Fitting an antibody Fv to a charged helix and loop on a bacterial GTP-binding protein

The site on this bacterial GTP-binding protein posed a problem of mixed chemistry. Arginines and acidic residues lay close together along a helix and the following loop, among valines, leucines and a proline. A binder had to cover the nonpolar groups while leaving each charge either a partner or access to water.

Target sequence: MQVDHHDLAHEFPEFKDEIYKLKISSTHFARLFDEYERTEREVHRIEVEDVPVSDILIEDLKKKRLHLKDEIYALLRNGGVPAH

Starting Fv: VH: QVQLVESGGGVVRPGRSLRLSCAASGFAVSTKAMNWVRQAPGKGLEWVAYITKDGLEMYYRDSVKGRFTISRDDSKNTLYLQMNSLRTEDTAVYYCARNDRERGPIPGGVRRKVVWGLGTTVTVSS VL: DIVMTQSPLSLSVTPGEPASISCRSSQSVLNFFGINRLDWYLQKPGHSPQLLIYLASNRASGVPDRFSGSGSGTEYTLKISRVEAEDVGVYYCMQSLRSSRTFGQGTKLEIK

Predicted complex (target, then binder):
């Protein structure tokens, strides 16, 4: 039970079925999903456990999380096809 | 200025309960992640539980899950450990500890300070 | 649980001489993001523990620079460049990679 979760089910509730589908069918999506979840979990742990990392490190993790979220959203919007 | 004082220890028989208290001064318990750590007589340190600073997540060592509950009362500025179904292996000095992250204007950015209480003794014996 | 193994378990040092304590983990405590979730504590006789080194190599507030930490993954070392009488006590490593934290057995440092 976590408040202020940035996990993808809470970020993209309208895409729950597509997330499940793409996790199974796309190794590219599955890697991005795993990397997002690991990044989100680490940011969360740092913030709620008072882990003594530098402000630069936590800011970089938050930027990575945002970048991954944007890549995932592009795939979800396009049915699993990169938006190039 | 920052201080943690544990209380509530004592001698009890196996199967009984105790509640440990950790009174904080110089800071609000609601702003820091808080821990219980124990040390059996003549033994090393053993982590028991922690509660996140938002108070929403609690974690326990496997041997105490289901028997111990970490909690806090922000209005009393006090951390608790409710210990049920006590066993002889729970005999130890129990410390509360605050993890802290300080920011300073100096290079290197982050400094770490951990504040420990003085401990309270729990003895579980038949 | 991640088992933390320290060596030596006891160390006797002449004042002014260096000391070195090893900590080995049963699995890596370096996380995916390159953060070594490894801390060092000192418990002086009759006192509560105090933090010395956090995240493998960072000195805690007020810790003299004769203390240094190094290592990554499964192997970590605490070094004291010149042991002083006030350094007597038991040294512990601790991992925080898992929510279930674990300490090493401790290394007792004494003065010859």
């Amino acid at each position: 039970m976590q408040v202020d979760h940035h996990d993808l089910a809470h970020e993209f509730p309208e895409f729950k079925d597509e997330i499940y589908k793409l996790k199974i069918s796309s190794t590219h999506f599955a890697r991005l999903f795993d990397e997002y979840e690991r990044t989100e979990r680490e940011v969360h742990r740092i913030e709620v456990e008072d882990v003594p990392v530098s402000d630069i490190l936590i800011e970089d993790l938050k930027k990575k999380r945002l970048h991954l979220k944007d890549e995932i959203y592009a795939l979800l919007r396009n049915g699993g096809v990169p938006a190039h | 200025q920052v201080q943690l004082v544990e209380s509530g220890g004592g001698v009890v028989r196996p199967g009984r309960s105790l509640r440990l208290s950790c009174a904080a001064s110089g800071f609000a318990v609601s702003t820091k992640a808080m821990n219980w750590v124990r040390q059996a007589p003549g033994k090393g340190l053993e982590w028991v539980a922690y509660i996140t600073k938002d108070g929403l997540e609690m974690y326990y060592r496997d041997s105490v899950k289901g028997r111990f509950t970490i909690s806090r009362d922000d209005s009393k500025n006090t951390l608790y450990l409710q210990m049920n179904s006590l066993r002889t292996e729970d005999t130890a000095v129990y410390y509360c500890a605050r993890n802290d992250r300080e920011r300073g204007p100096i290079p290197g950015g982050v400094r770490r300070k951990v504040v420990w209480g003085l401990g309270t003794t729990v003895t579980v014996s038949s | 649980d991640i088992v933390m193994t320290q060596s030596p378990l006891s160390l006797s040092v002449t004042p002014g001489e260096p000391a070195s304590i090893s900590c080995r983990s049963s699995q890596s405590v370096l996380n995916f993001f390159g953060i070594n979730r490894l801390d060092w504590y000192l418990q002086k006789p009759g006192h509560s523990p105090q933090l010395l080194i956090y995240l493998a190599s960072n000195r805690a507030s007020g810790v003299p620079d004769r203390f240094s930490g190094s290592g990554s993954g499964t192997e970590y070392t605490l070094k004291i460049s010149r042991v002083e009488a006030e350094d007597v006590g038991v040294y512990y490593c601790m991992q925080s990679l898992r929510s279930s934290r674990t300490f090493g057995q401790g290394t007792k440092l004494e003065i010859k």

All structures and outcomes here were computed rather than measured, with changes in binding read from how a structure prediction model scored each variant's interface. HC and LC mark the binder's heavy and light chains, each numbered sequentially.

At the start, HC CDR1 and CDR2 met the target between His44 and Asp50, while HC CDR3 and LC CDR2 gathered around its Pro52. LC CDR1 lay across the target's helices, and LC CDR3 reached its Arg45 and Glu49. Each replacement was made on the best design so far and judged against it.

The first design carried LC F33Y in CDR1, where phenylalanine had rested against target Arg38, Thr39, Glu42 and Leu61. It ranked lower than the start. The model could not place the variant with confidence, so it was only a guess that this enclosed position had no room for a hydroxyl.

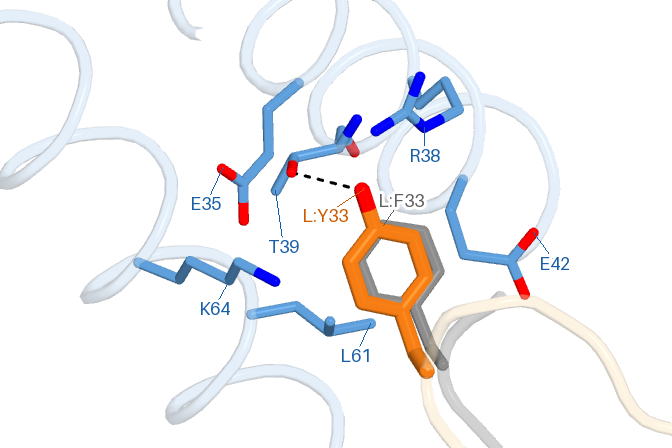
LC F33Y, with the old side chain in gray, the new one in orange and target residues including Arg38, Thr39, Glu42 and Leu61 in blue. Throughout, dashed lines are the polar contacts of just the one model drawn; some don't hold up in repeat predictions, and the text doesn't count them.

LC F32Y added a hydroxyl to the neighboring ring, which had leaned on target Arg38. Computed binding went down. No reliable pose emerged to explain why.

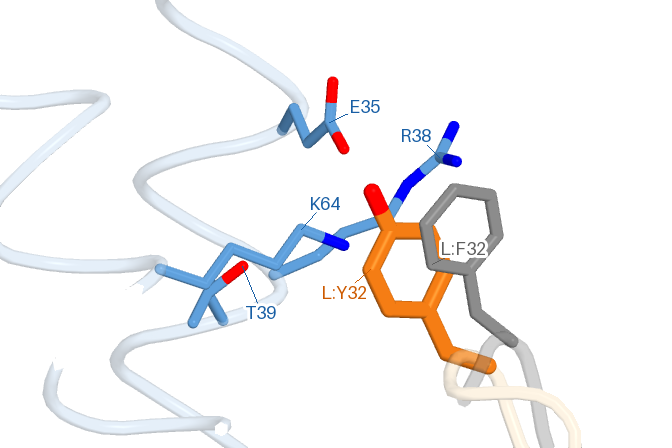
LC F32Y with target Glu35, Arg38, Thr39 and Lys64.

HC T52S removed a methyl group from a CDR2 threonine that touched target Val48. The design was inferior by the score. Its placement was uncertain, but serine may have offered the valine too little nonpolar surface.

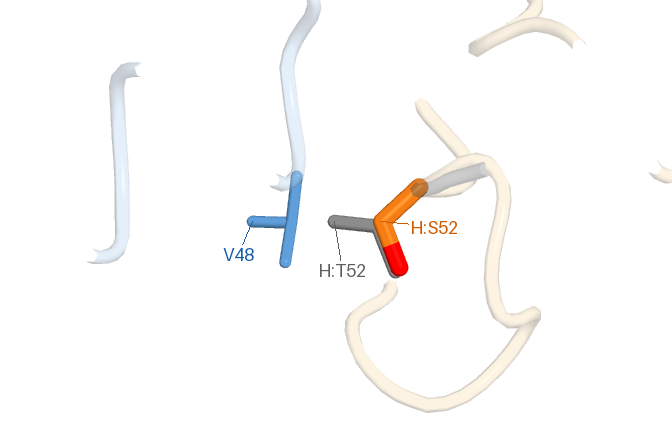
HC T52S laid onto the earlier pose, beside target Val48.

LC F33N put a small amide in place of the ring lying among target Arg38, Thr39, Glu42 and Leu61. By the model, this design was less likely to bind, and its geometry was left unsettled. Since tyrosine had also fallen short, the position seemed to prefer a large side chain without a polar tip.

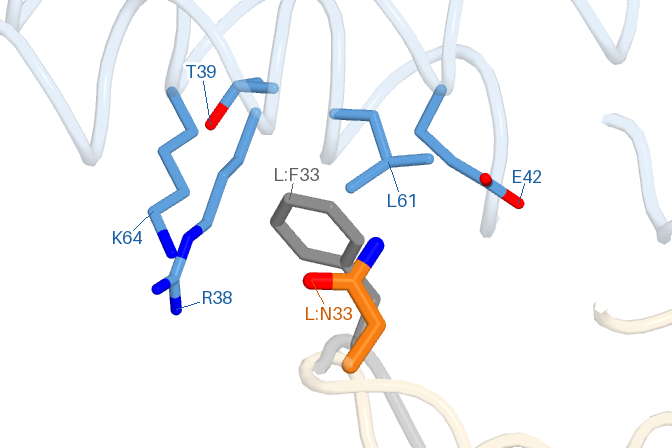
LC F33N superimposed on the earlier pose, with target Arg38, Thr39, Glu42 and Leu61.

HC L56I shifted the branch point of a CDR2 leucine that had no consistent contact with the target. The ranking was about the same. Isoleucine found no lasting partner either, which probably explained the indifference, and leucine was kept.

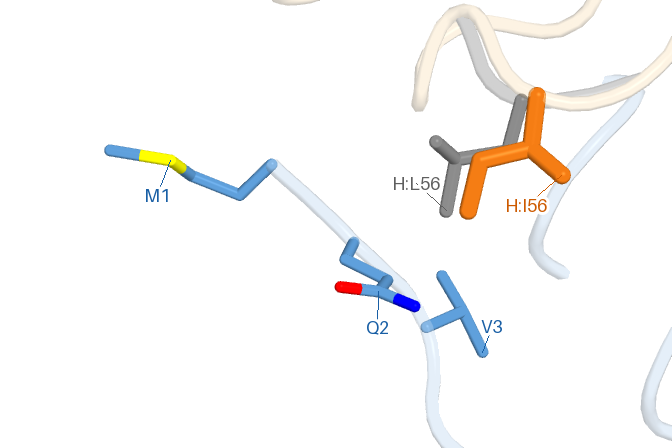
HC L56I near target Met1, Gln2 and Val3.

HC V110M lengthened a CDR3 residue that sat against target Pro52 and Ser54. The design ranked lower and yielded no trustworthy pose. A long, flexible methionine may have fitted this loop less well than compact valine.

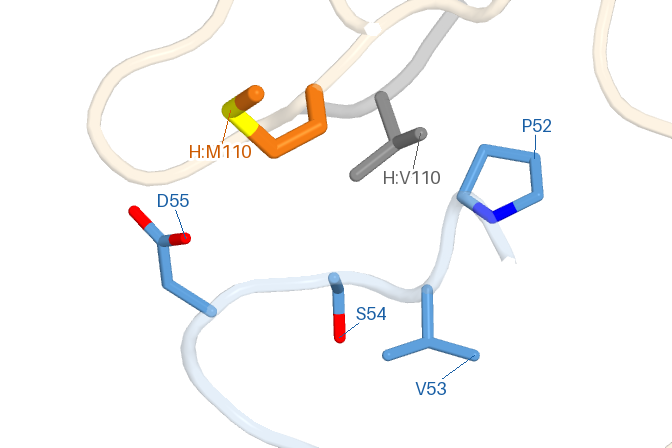
HC V110M with target Pro52, Val53, Ser54 and Asp55.

HC E57K reversed the charge of a CDR2 glutamate hydrogen-bonded to target His44. Computed binding fell, leaving the start as the best design so far. The new contacts could not be established, but lysine's side chain cannot accept a hydrogen bond, so the link to histidine was plausibly lost.

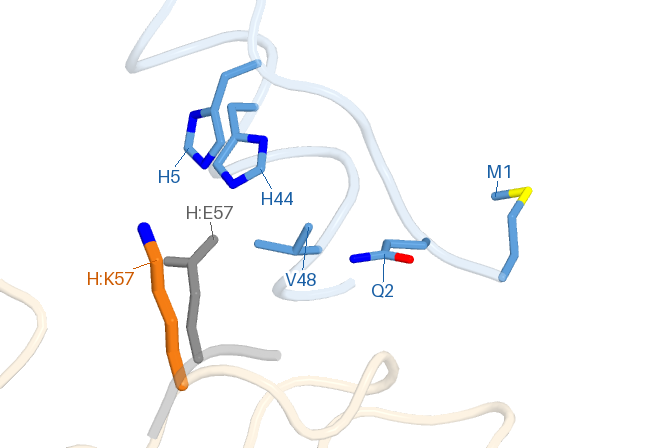
HC E57K with target residues including His5, His44 and Val48.

LC R37Y replaced a CDR1 arginine that formed a salt bridge with target Glu49 and touched Val51, while lying near the target's positive Arg45. This design was far superior by the score and became the best so far. LC Tyr37 hydrogen-bonded to target Glu42 and lay against Arg45 and Val51. Exchanging charge repulsion for ring packing and a hydrogen bond apparently outweighed the lost salt bridge, perhaps because LC Arg101 still paired with target Glu49.

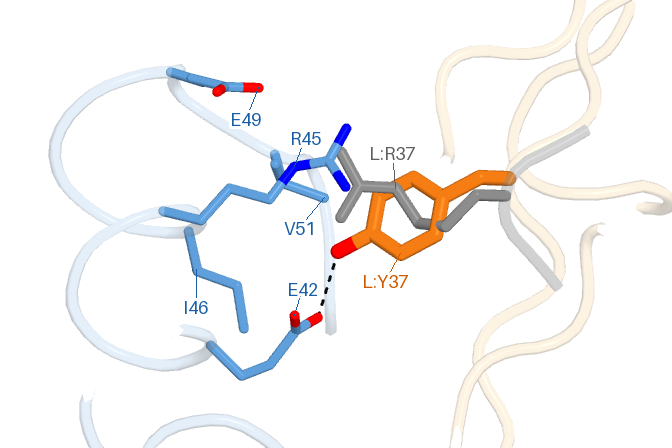
LC R37Y with target Glu42, Arg45, Glu49 and Val51.

On that background, HC A33F enlarged a CDR1 alanine in contact with target Glu49. Computed binding went up, and the replacement was carried forward. Phenylalanine met the same glutamate, against which HC Tyr50 no longer packed, while HC Arg101 gained a salt bridge to target Asp50. The benefit could have come from fuller coverage of the glutamate's carbon stem, from the new ion pair, or from both.

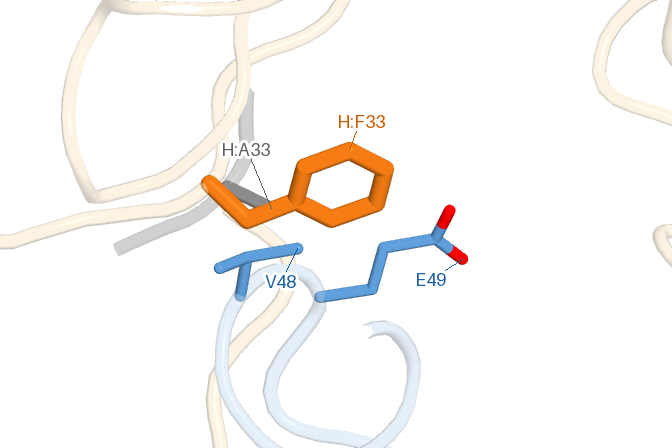
HC A33F beside target Val48 and Glu49.

HC R112Y changed a CDR3 arginine that touched target Pro52 and, by this stage, hydrogen-bonded to the backbone of target Glu49 and Asp50. The design ranked higher and became the best so far. Tyrosine kept only the proline contact. Meanwhile HC Arg101 moved its salt bridge from target Asp50 to Asp55 and bonded to the backbone of target Val53, a residue that LC Ile35 now also touched. Aromatic rings often pair well with proline, though the surrounding rearrangement may have mattered as much.

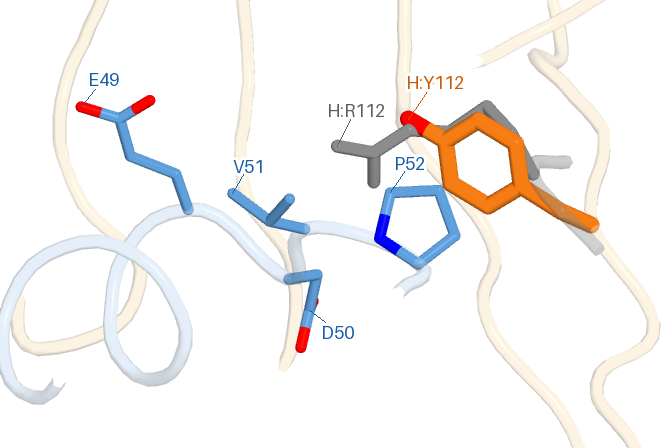
HC R112Y with target Glu49, Asp50, Val51 and Pro52.

LC Y54F stripped the hydroxyl from a framework tyrosine resting on target Pro52. Computed binding hardly moved, and tyrosine stayed. Phenylalanine preserved the contact, suggesting that the ring mattered more than its hydroxyl.

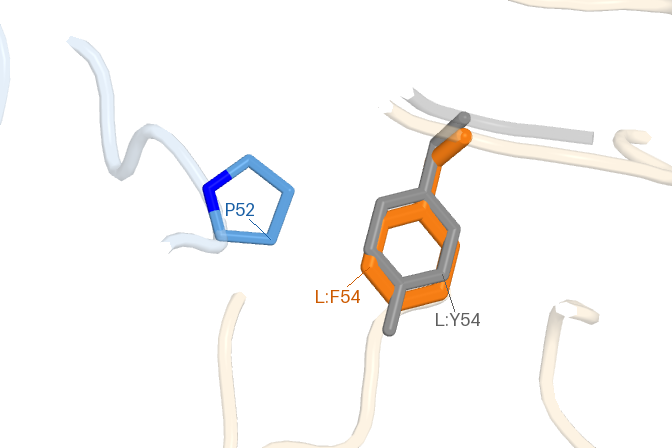
LC Y54F beside target Pro52.

LC L55G removed a CDR2 side chain that spanned target Val51, Pro52 and Val53. The model judged this design less likely to bind. Glycine held no persistent contact, and a new one between HC Leu56 and target Val3 did not compensate. The likely cost was leaving the loop's nonpolar stretch less covered.

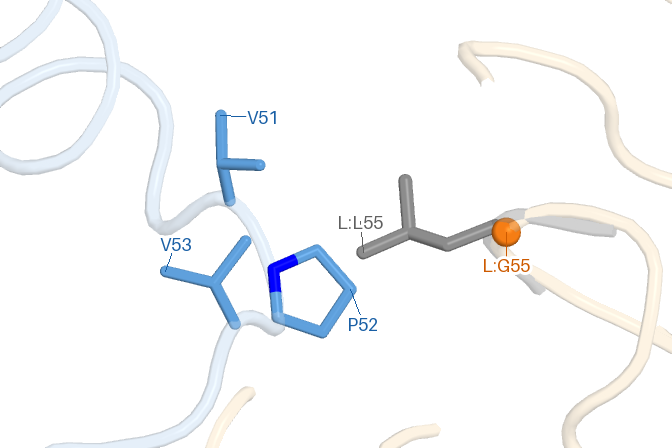
LC L55G with target Val51, Pro52 and Val53.

LC Y37T shortened the residue that bonded to target Glu42 and covered Arg45 and Val51. The design ranked far lower. Threonine only grazed target Pro52, LC Leu55 lost target Val51, and LC Ser96 lost its backbone hydrogen bond to target Arg45, although HC Tyr50 regained its packing against target Glu49. A hydroxyl without a positive charge was evidently not enough: the position seemed to need tyrosine's reach and broad ring.

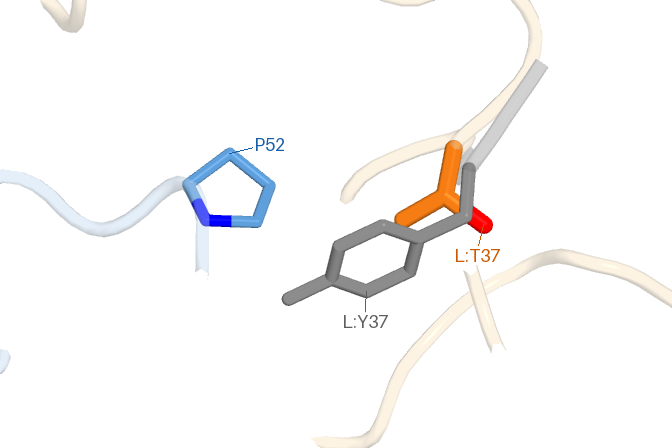
LC Y37T near target Pro52, with the old binder laid onto the new pose.

HC F33L exchanged the ring on target Glu49 for a branched aliphatic group. The two designs were about level by the score, so phenylalanine remained. Leucine still touched the glutamate, and HC Tyr50 packed there again. This implied that nonpolar bulk, aromatic or not, was what alanine had lacked.

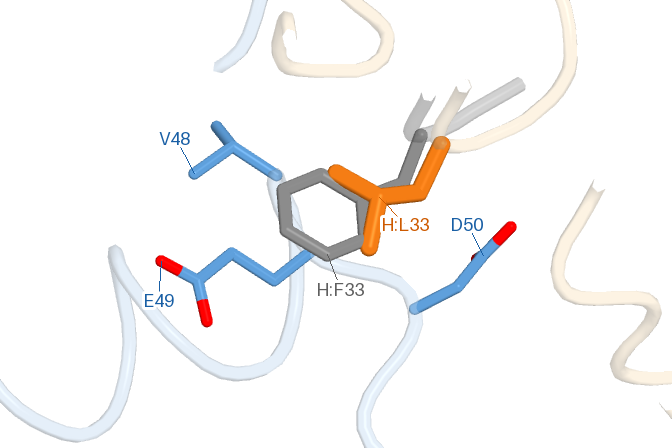
HC F33L with target Val48, Glu49 and Asp50.

HC G108H added a side chain to a CDR3 glycine that had just brushed target Asp55. Computed binding declined. Histidine made no regular target contact, and HC Tyr50 picked up packing against target Glu49, neither of which explained the drop. The CDR may have depended on glycine's backbone freedom.

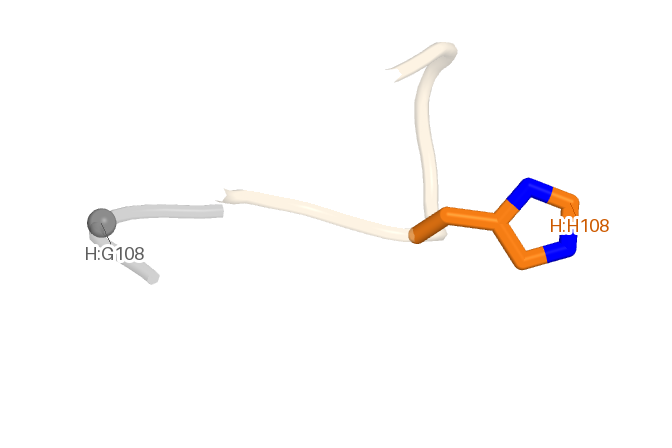
HC G108H with the old binder laid onto the new pose and no target residue near enough to draw.

LC F32V put a smaller side chain where phenylalanine met target Arg38. The design ranked about equally and was not adopted. Valine had no stable contact, so the ring appeared dispensable at this stage. The earlier setback with tyrosine may have reflected its hydroxyl or the different background.

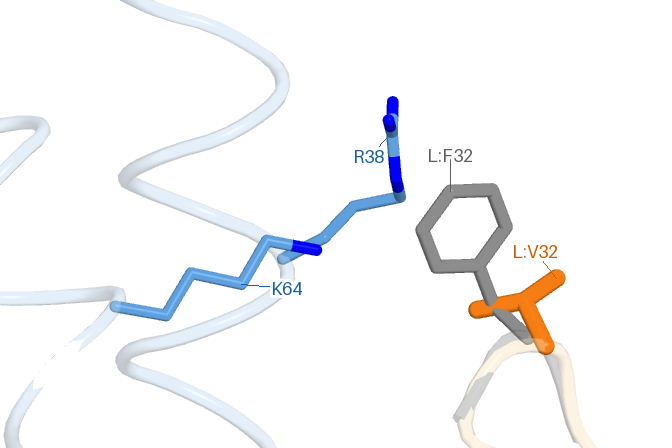
LC F32V with target Arg38 and Lys64.

HC T52V swapped a hydroxyl for a methyl on the threonine next to target Val48. Computed binding was essentially unchanged, and threonine was retained. Valine made the same contact. Read alongside the serine design, this suggested that branched shape counted for more than the hydroxyl.

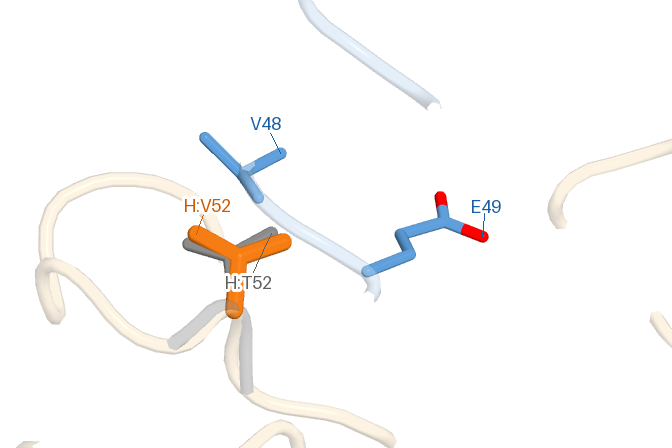
HC T52V beside target Val48 and Glu49.

LC Y54E placed an acid where the framework ring met target Pro52. This design was inferior by the score, although glutamate still reached the proline. Given that phenylalanine had been tolerated, the probable causes were the missing flat face or a negative charge near an already acidic loop.

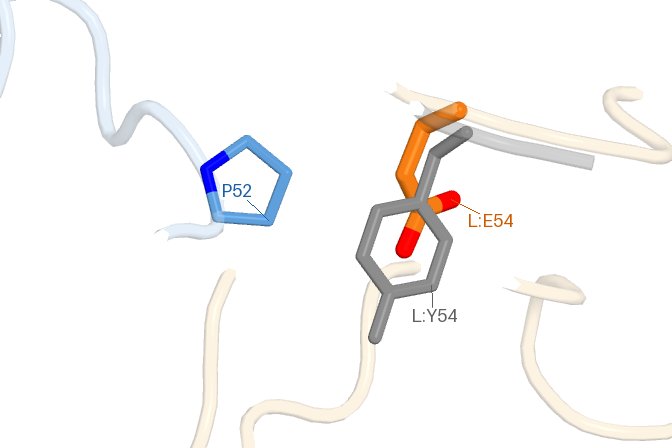
LC Y54E beside target Pro52.

The best design overall combined LC R37Y + HC A33F + HC R112Y. It ranked far higher than the start, and its interface was predicted with moderate confidence.

Final Fv: VH: QVQLVESGGGVVRPGRSLRLSCAASGFAVSTKFMNWVRQAPGKGLEWVAYITKDGLEMYYRDSVKGRFTISRDDSKNTLYLQMNSLRTEDTAVYYCARNDRERGPIPGGVRYKVVWGLGTTVTVSS VL: DIVMTQSPLSLSVTPGEPASISCRSSQSVLNFFGINYLDWYLQKPGHSPQLLIYLASNRASGVPDRFSGSGSGTEYTLKISRVEAEDVGVYYCMQSLRSSRTFGQGTKLEIK

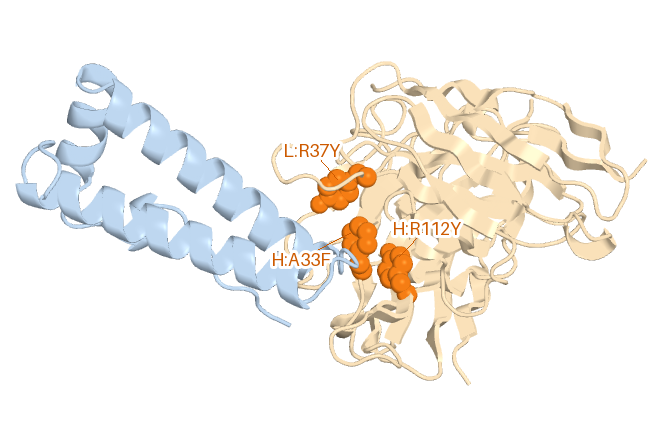
The final complex, with the target in pale blue, the binder in pale orange and the side chains that differ from the start as orange spheres.

Along the target's helices, the predictions favored a tyrosine at LC 37, able to cover target Arg45 and Val51 while bonding to Glu42, and a phenylalanine at LC 33. Around target Pro52, they favored rings at HC 112 and LC 54, leucine at LC 55 and compact valine at HC 110. Target Glu49 was best met by nonpolar bulk at HC 33, and target Val48 by a small branched residue at HC 52. Polar partners completed the modelled interface: HC Tyr50 and LC Arg101 for target Glu49, HC Lys53 for target Asp50, HC Arg101 for target Asp55 and HC Glu57 for target His44.

The predictions disfavored arginine or a short side chain at LC 37, polar groups at LC 33, tyrosine at LC 32, lysine at HC 57 and an acid at LC 54. They also argued against trimming HC 52 or LC 55 and against enlarging HC 108 or HC 110. Overall, they favored neutral side chains fitted closely to the target's carbon surfaces, with charged ones kept where they had a partner.